The target is a putative GNAT family acetyltransferase from Bacillota.

Target sequence: MEYEIKELKLQDLDTLINKYIIYYNDEGGRWTYTLAKIRLEQNFLTPSFYGVGLYDKSELLGFAIGCFKQYDDLLIYYLEEILVFKEYQNKGLGTKLLQELESLVKKQGAEKINLSTTNEKKHQKFYSRLGFEKSDFLVPMLKKI

Starting binder sequence: MTIEEMLDEADAALTAFLAKAREQGKVTPLQVELYGVFEQLEDEDDEEKARALYEEFLRLLPEAIEELNQ

Structure prediction before any mutation:
Amino acid sequence: MEYEIKELKLQDLDTLINKYIIYYNDEGGRWTYTLAKIRLEQNFLTPSFYGVGLYDKSELLGFAIGCFKQYDDLLIYYLEEILVFKEYQNKGLGTKLLQELESLVKKQGAEKINLSTTNEKKHQKFYSRLGFEKSDFLVPMLKKI
Amino acid sequence: MTIEEMLDEADAALTAFLAKAREQGKVTPLQVELYGVFEQLEDEDDEEKARALYEEFLRLLPEAIEELNQ
Repeated sequence: MEYEIKELKLQDLDTLINKYIIYYNDEGGRWTYTLAKIRLEQNFLTPSFYGVGLYDKSELLGFAIGCFKQYDDLLIYYLEEILVFKEYQNKGLGTKLLQELESLVKKQGAEKINLSTTNEKKHQKFYSRLGFEKSDFLVPMLKKI
Repeated sequence: MTIEEMLDEADAALTAFLAKAREQGKVTPLQVELYGVFEQLEDEDDEEKARALYEEFLRLLPEAIEELNQ
């Protein structure tokens, strides 16, 4: 099995939208094509966008998208979303995708990857096995308006 | 062994292996396969099936280590 990592370009958007809708609507979401296009296209239009797809030949198995943010002393990659589509899960492909992404963003000068994950133990352990640590300094805050 | 004990043992071994793989900056085919078997074990509720997955994990682990050392 020869998996390939390729940088995602705007021309890949339609393929990504279609698979995104299938994945999330199978989990109970109500994504339409219009909403998914807005959700995904805004990432490609974000300054310093960088995303990759994991492929088997021409088949897209999963993706990771995010952007670089520059600070005075370091460059950080902010991972916005990563997923492996349902039929390709439980094959270690999430680890391959994240580790390859890490290598690629490091080559582009990033010194850290920041992300938010769910409160699910399984998701937190996935990242901790790959060297991520829970932040002691920053916590998310929200207010309904 | 209970499913929880098998998972704890596999988790510890996988964590140690991945720390070594990180030092080398490599992602190898058997590493991916090993993690995949662990993921299947993590999602398994049937004791007999979980034991089979744990045995497969233990079979793959030395092969993945050998591949990493090349």

All structures and effects on binding come from computer modelling, and none is measured.

The first variant carries F38A, in helix 2 of the binder, where Phe38 rests against target Arg129. Relative to the starting design, predicted binding improves. Ala38 makes no lasting contact, but helix 1 settles differently. Binder Leu18 reaches target Thr95 and Leu130, and binder Arg22 trades its contacts with target Leu130 and the Arg129 backbone for a salt bridge to Glu102. Binder Asp11 loses its salt bridge to target Lys125. The gain may come from this rearrangement more than from alanine itself. The variant becomes the template, the design on which further replacements are made.

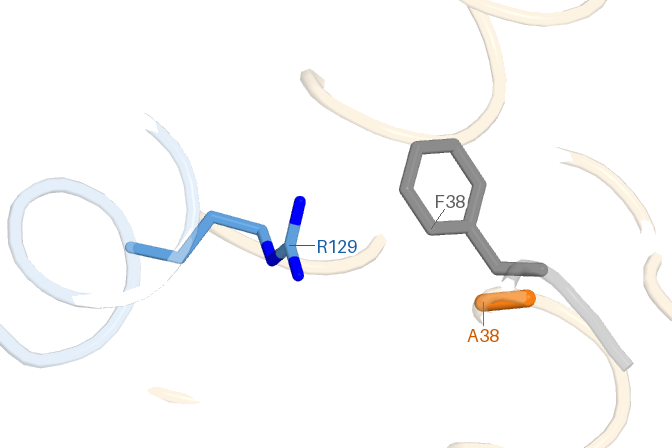
F38A beside target Arg129, with the old side chain in gray, the new one in orange and target residues in blue. The close-ups each come from a single predicted structure, whose polar contacts are dashed; only those that persist from model to model count as bonds in the text.

The binder is changed by R22N, G25N and V27R. Arg22, in helix 1, pairs with target Glu102. In the following loop, Gly25 grazes target Glu100 and Ser103, while Val27 lies against Lys96, Gln99 and Glu100 and hydrogen-bonds through the backbone to Lys96 and Glu100. The predicted result is impaired binding. Asn22 hydrogen-bonds to target Gln99, Asn25 to Ser103, and Arg27 forms a salt bridge with Glu100. These additions apparently do not repay the loss of the Glu102 pairing and the loop's backbone bonds, though no single replacement can be blamed. The template stays.

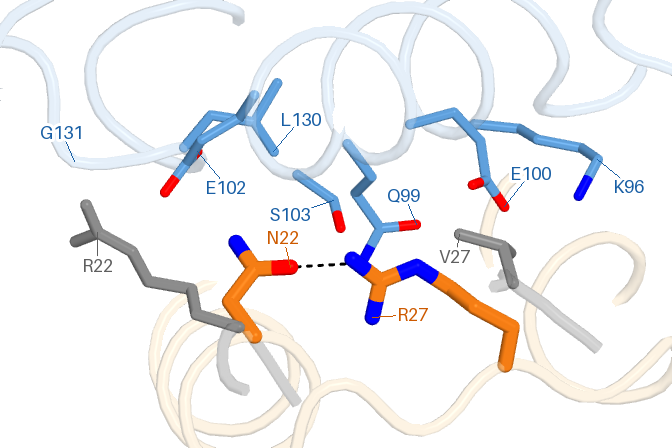
V27R and R22N, with target Lys96, Gln99, Glu100 and Glu102 among the residues drawn.

The next variant combines V27P, E39D and P62A. Val27 is the loop contact just described, Glu39 in helix 2 touches target Asn90 and hydrogen-bonds to the backbone from Asn90 to Gly92, and Pro62 in helix 3 has no steady partner on the target. Modelling suggests better binding. Pro27 covers the same target residues as valine, without the backbone bonds, and Asp39 keeps the Asn90 contact and the Gly92 bond. Binder Lys26 now touches target Glu100, and binder Arg22 lies closer against Glu102. Proline may stiffen the loop in a useful shape, and alanine may steady helix 3, but the contributions cannot be separated. All three enter the template.

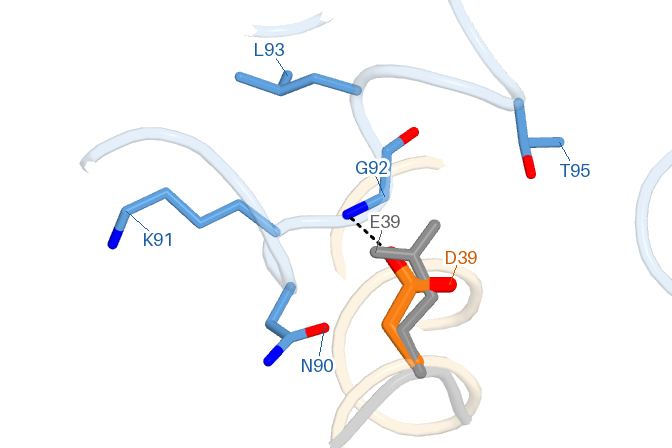
E39D beside target Asn90, Lys91 and Gly92.

Y35Q replaces a helix 2 tyrosine that lies over target Gly92 and Thr95 and hydrogen-bonds to Gln99. Relative to the template, it makes the predicted interaction much weaker. The model cannot place this variant reliably, so its contacts are unknown. Glutamine can still form hydrogen bonds, but it probably cannot stand in for a broad ring covering the surface left open by the target's glycine. Tyr35 is kept.

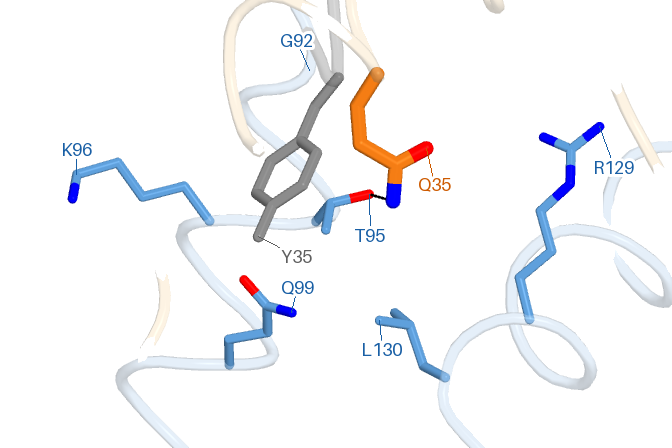
Y35Q with target Gly92, Thr95, Gln99 and their neighbours.

E42D shortens a helix 2 side chain that forms salt bridges with target Lys125 and Arg129. Against the template, computed binding improves. Asp42 keeps both bridges. Elsewhere, binder Gly25 gains a backbone hydrogen bond to target Gln99, and binder Arg22 loses its close packing with Glu102 while remaining paired with it. Since the charge is the same, the likely explanation is geometric: a shorter, less flexible acid may hold the two basic groups at a better distance. Asp42 joins the template.

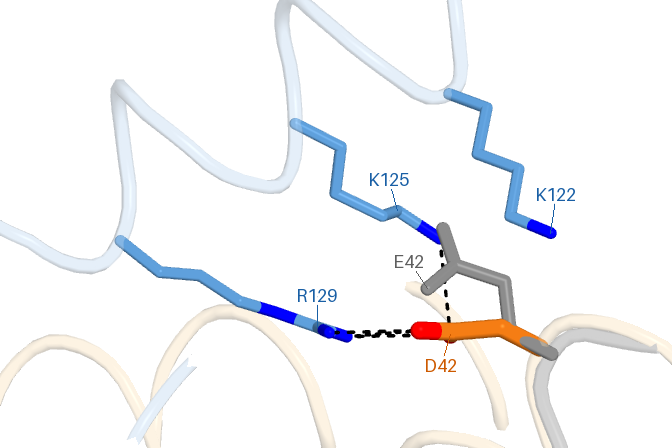
E42D with target Lys122, Lys125 and Arg129.

The binder is changed by A38F, restoring the original ring at a helix 2 position where alanine has no steady target contact. The model predicts essentially no net effect. Phe38 again meets target Arg129, and binder Arg22 regains its packing with Glu102. However, binder Asp11 and Asp42 both lose target Lys125, and the bond from binder Gly25 to target Gln99 disappears. These changes may cancel, and the earlier advantage of alanine appears to depend on the surrounding sequence. The template retains Ala38.

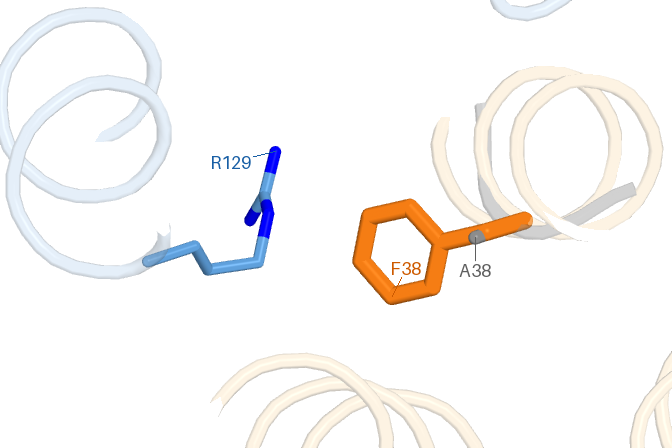
A38F beside target Arg129.

A21E, G25S and P27G alter the end of helix 1 and the loop. Ala21 only brushes target Gln99, Gly25 bonds to it through the backbone, and Pro27 sits against Lys96, Gln99 and Glu100. The calculation suggests far poorer binding. Glu21 hydrogen-bonds to target Gln99 and Gly27 makes a backbone bond to Lys96, but Ser25 has no stable partner and the proline's packing is gone. Binder Asp11, Leu18 and Lys26 also lose packing with target Arg129, Thr95 and Glu100, respectively. A looser loop could unsettle helix 1, although the responsibility may be shared among the replacements. None is kept.

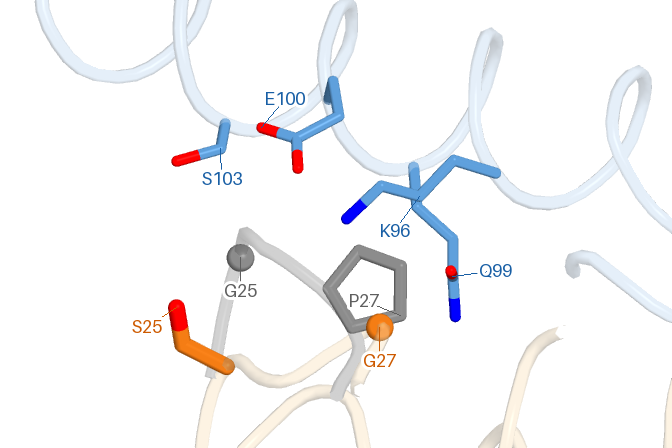
P27G and G25S with target Lys96, Gln99, Glu100 and Ser103.

D45E lengthens an acid in the loop after helix 2, where Asp45 does not engage the target. Relative to the template, the predicted interaction is neither appreciably stronger nor weaker. Glu45 also stays clear of the target. The replacement that helps at position 42 presumably does little here because there is no partner to reach. Asp45 stays.

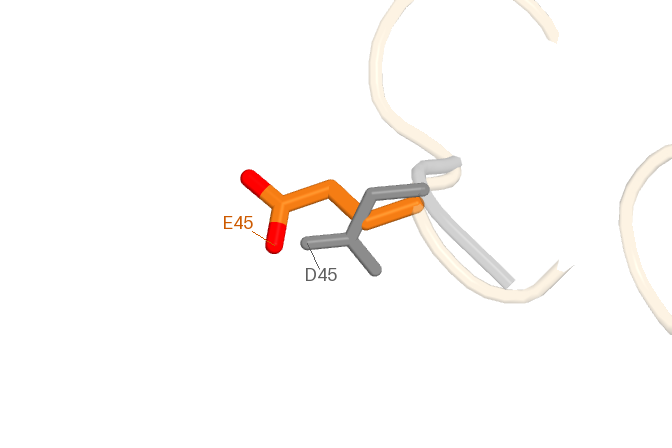
D45E, with no target residue near enough to be drawn.

A52E puts a charge on helix 3, at an alanine with no lasting target contact. Compared with the template, modelled binding is about unchanged. Glu52 finds no partner on the target either, which suggests that extra negative charge this far from the basic residues offers little. The template keeps Ala52.

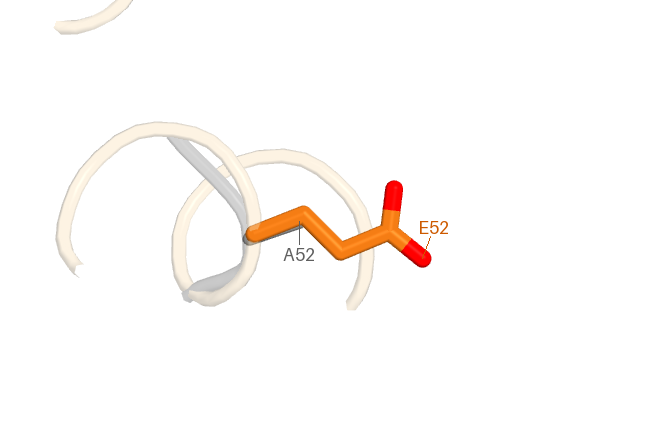
A52E, with no target residue within drawing range.

The binder is changed by I3A, D42E and A52E. Ile3 in helix 1 and Ala52 make no steady target contacts, while Asp42 bridges target Lys125 and Arg129. What follows is a predicted impairment of binding. Ala3 and Glu52 remain off the interface, and Glu42 pairs with Arg129 alone. Binder Gly25 loses its bond to target Gln99 as binder Arg22 regains packing with Glu102, reversing the shifts seen with E42D. Since A52E alone has little effect, the longer acid is a plausible cause, but I3A could also matter by loosening the binder's own fold. The variant is set aside.

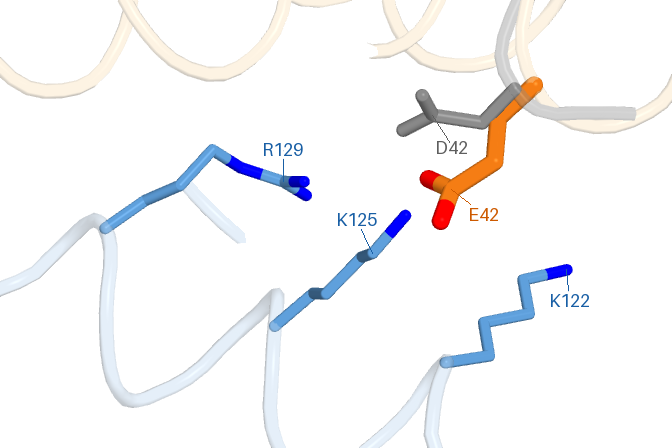
D42E with target Lys122, Lys125 and Arg129.

R22V replaces the helix 1 arginine that forms a salt bridge with target Glu102. The model suggests much poorer binding to the target. No dependable bound arrangement emerges. Valine is short and uncharged, so it cannot maintain the bridge, and its branched side chain is also less suited to a helix. Together with the earlier variant containing Asn22, this points to a need for a long, positive side chain here. Arg22 remains.

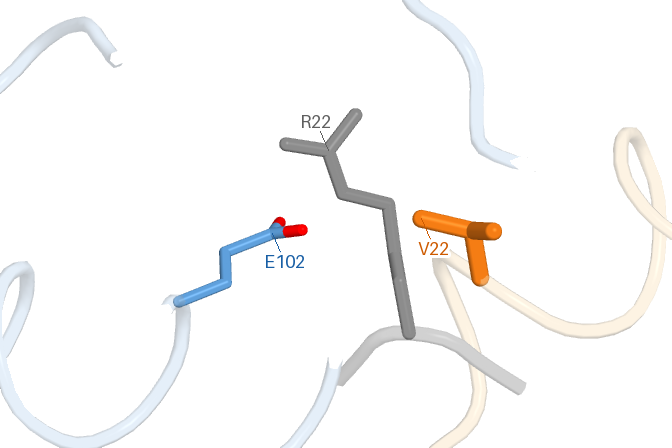
R22V beside target Glu102.

G25P, Q40M and D42N are tested together. Gly25 makes the loop's backbone bond to target Gln99, Gln40 in helix 2 hydrogen-bonds to the backbone of target Asn90, and Asp42 pairs with Lys125 and Arg129. Relative to the template, they make the computed interaction far weaker. The position of the binder is too uncertain for contacts to be read. Each replacement could do harm: proline restricts the backbone and lacks an amide hydrogen, methionine lacks glutamine's polar end, and asparagine removes the charge. Their individual shares are unknown, and the template is unchanged.

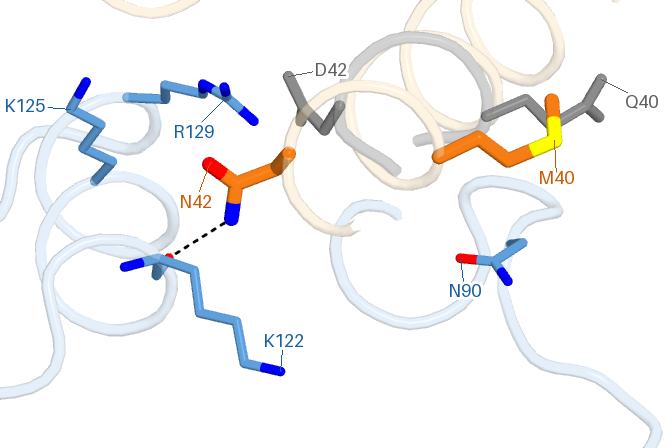
D42N and Q40M with target Asn90, Lys122, Lys125 and Arg129.

Next come L18K, R22H and V32A. Leu18 in helix 1 nestles against target Thr95, Arg129 and Leu130, Arg22 pairs with Glu102, and Val32 in helix 2 leans on Lys96. Predicted binding deteriorates sharply, and the model finds no convincing placement. Lysine would put a positive charge on a largely nonpolar patch beside target Arg129, histidine is shorter than arginine and mostly neutral, and alanine offers less surface than valine. Given the R22V result, losing Arg22 might be enough, so the other two cannot be judged separately. None is carried forward.

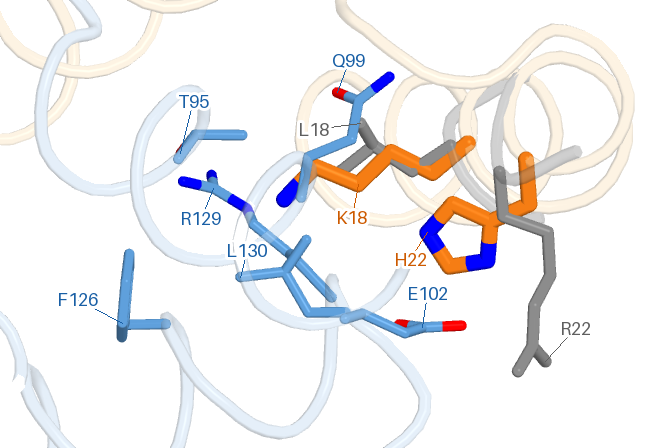
L18K and R22H, laid onto the template's pose, with target Thr95, Glu102, Arg129 and Leu130 among the residues drawn.

The binder is changed by V32P alone, at the helix 2 valine that touches target Lys96. The expected consequence is a severe impairment of binding. The modelled complex is too unreliable to show new contacts. Beyond changing the contact with Lys96, proline probably distorts the helix about a turn before binder Tyr35. Its rigidity suits loop position 27 but seems costly within this helix. Val32 is retained.

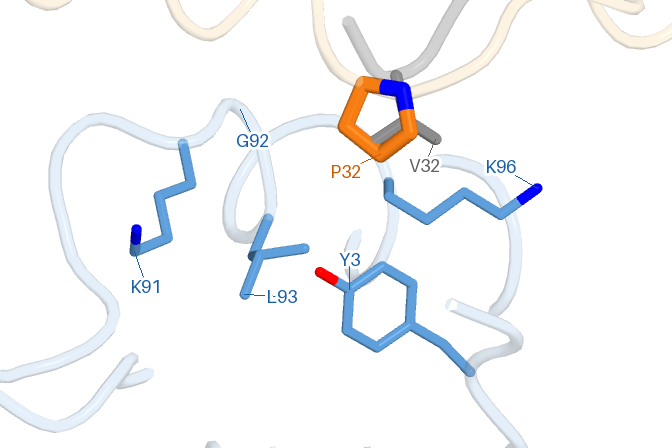
V32P with target Lys91, Gly92, Leu93 and Lys96 among the residues drawn.

G36E adds a side chain where helix 2 passes close to target Asn90, Lys91 and Gly92, making only glancing contact. Modelling suggests far poorer binding. The variant has no well-defined position on the target. Although an acid near target Lys91 might look attractive, the likely problem is space: glycine lets the helix approach the target loop, and glutamate may push them apart. Gly36 stays.

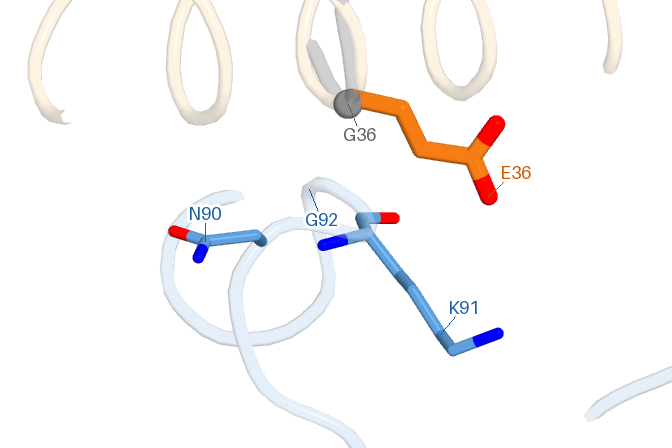
G36E facing target Asn90, Lys91 and Gly92.

P27L replaces the loop proline that rests against target Lys96, Gln99 and Glu100. Relative to the template, it makes the predicted interaction much weaker. Leu27 still touches Lys96 and Gln99 but misses Glu100. Binder Gly25 loses its bond to target Gln99, and binder Asp11 and Leu18 lose packing with target Arg129 and Thr95. Similar losses accompany the variant containing Gly27, suggesting that a compact, conformationally restricted residue helps seat both the loop and helix 1. Pro27 is kept.

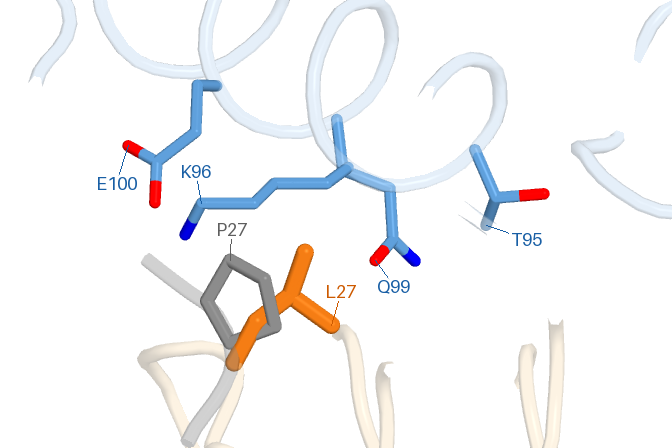
P27L with target Thr95, Lys96, Gln99 and Glu100.

The best design overall is the template carrying V27P, F38A, E39D, E42D and P62A. It is predicted to bind far better than the starting design, and its interface is modelled with confidence.

Final binder sequence: MTIEEMLDEADAALTAFLAKAREQGKPTPLQVELYGVADQLDDEDDEEKARALYEEFLRLLAEAIEELNQ

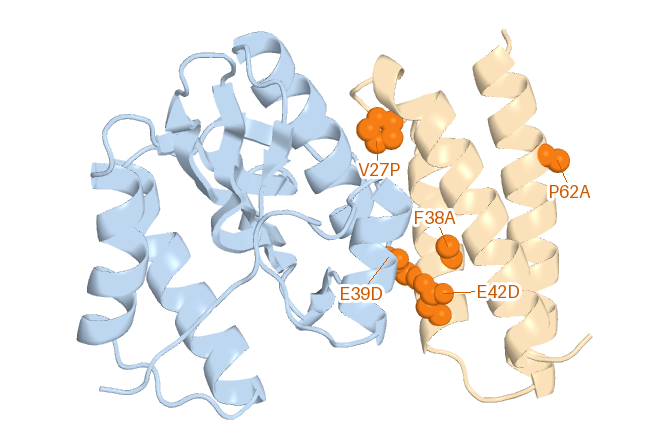
The whole final complex, with the target in pale blue, the binder in pale orange and the side chains that differ from the start as orange spheres.

For this target, the predictions favor charges placed precisely around a close-fitting centre. Target Lys122, Lys125 and Arg129 are met by binder acids at 11, 42 and 43, with aspartate preferred to glutamate at 42, while target Glu102 calls for a long basic residue, Arg22. Between them, the aromatic Tyr35 covers target Gly92 and Thr95 and bonds to Gln99, with nonpolar Leu14, Leu18 and Val32 alongside. Binder Gly25 and Pro27 fit the loop against the target helix from Lys96 to Glu100. At the target's Asn90 loop, binder Asp39, Gln40 and Asp43 supply hydrogen bonds, and Gly36 leaves room. The positions best supported by single replacements are 22, 27, 32, 35, 36 and 42, while the evidence for alanine at 38 is mixed. The predictions argue against losing the charge at 22 or the ring at 35, placing leucine at 27 or proline at 32, and crowding position 36, and they show little benefit from changing acids away from the interface.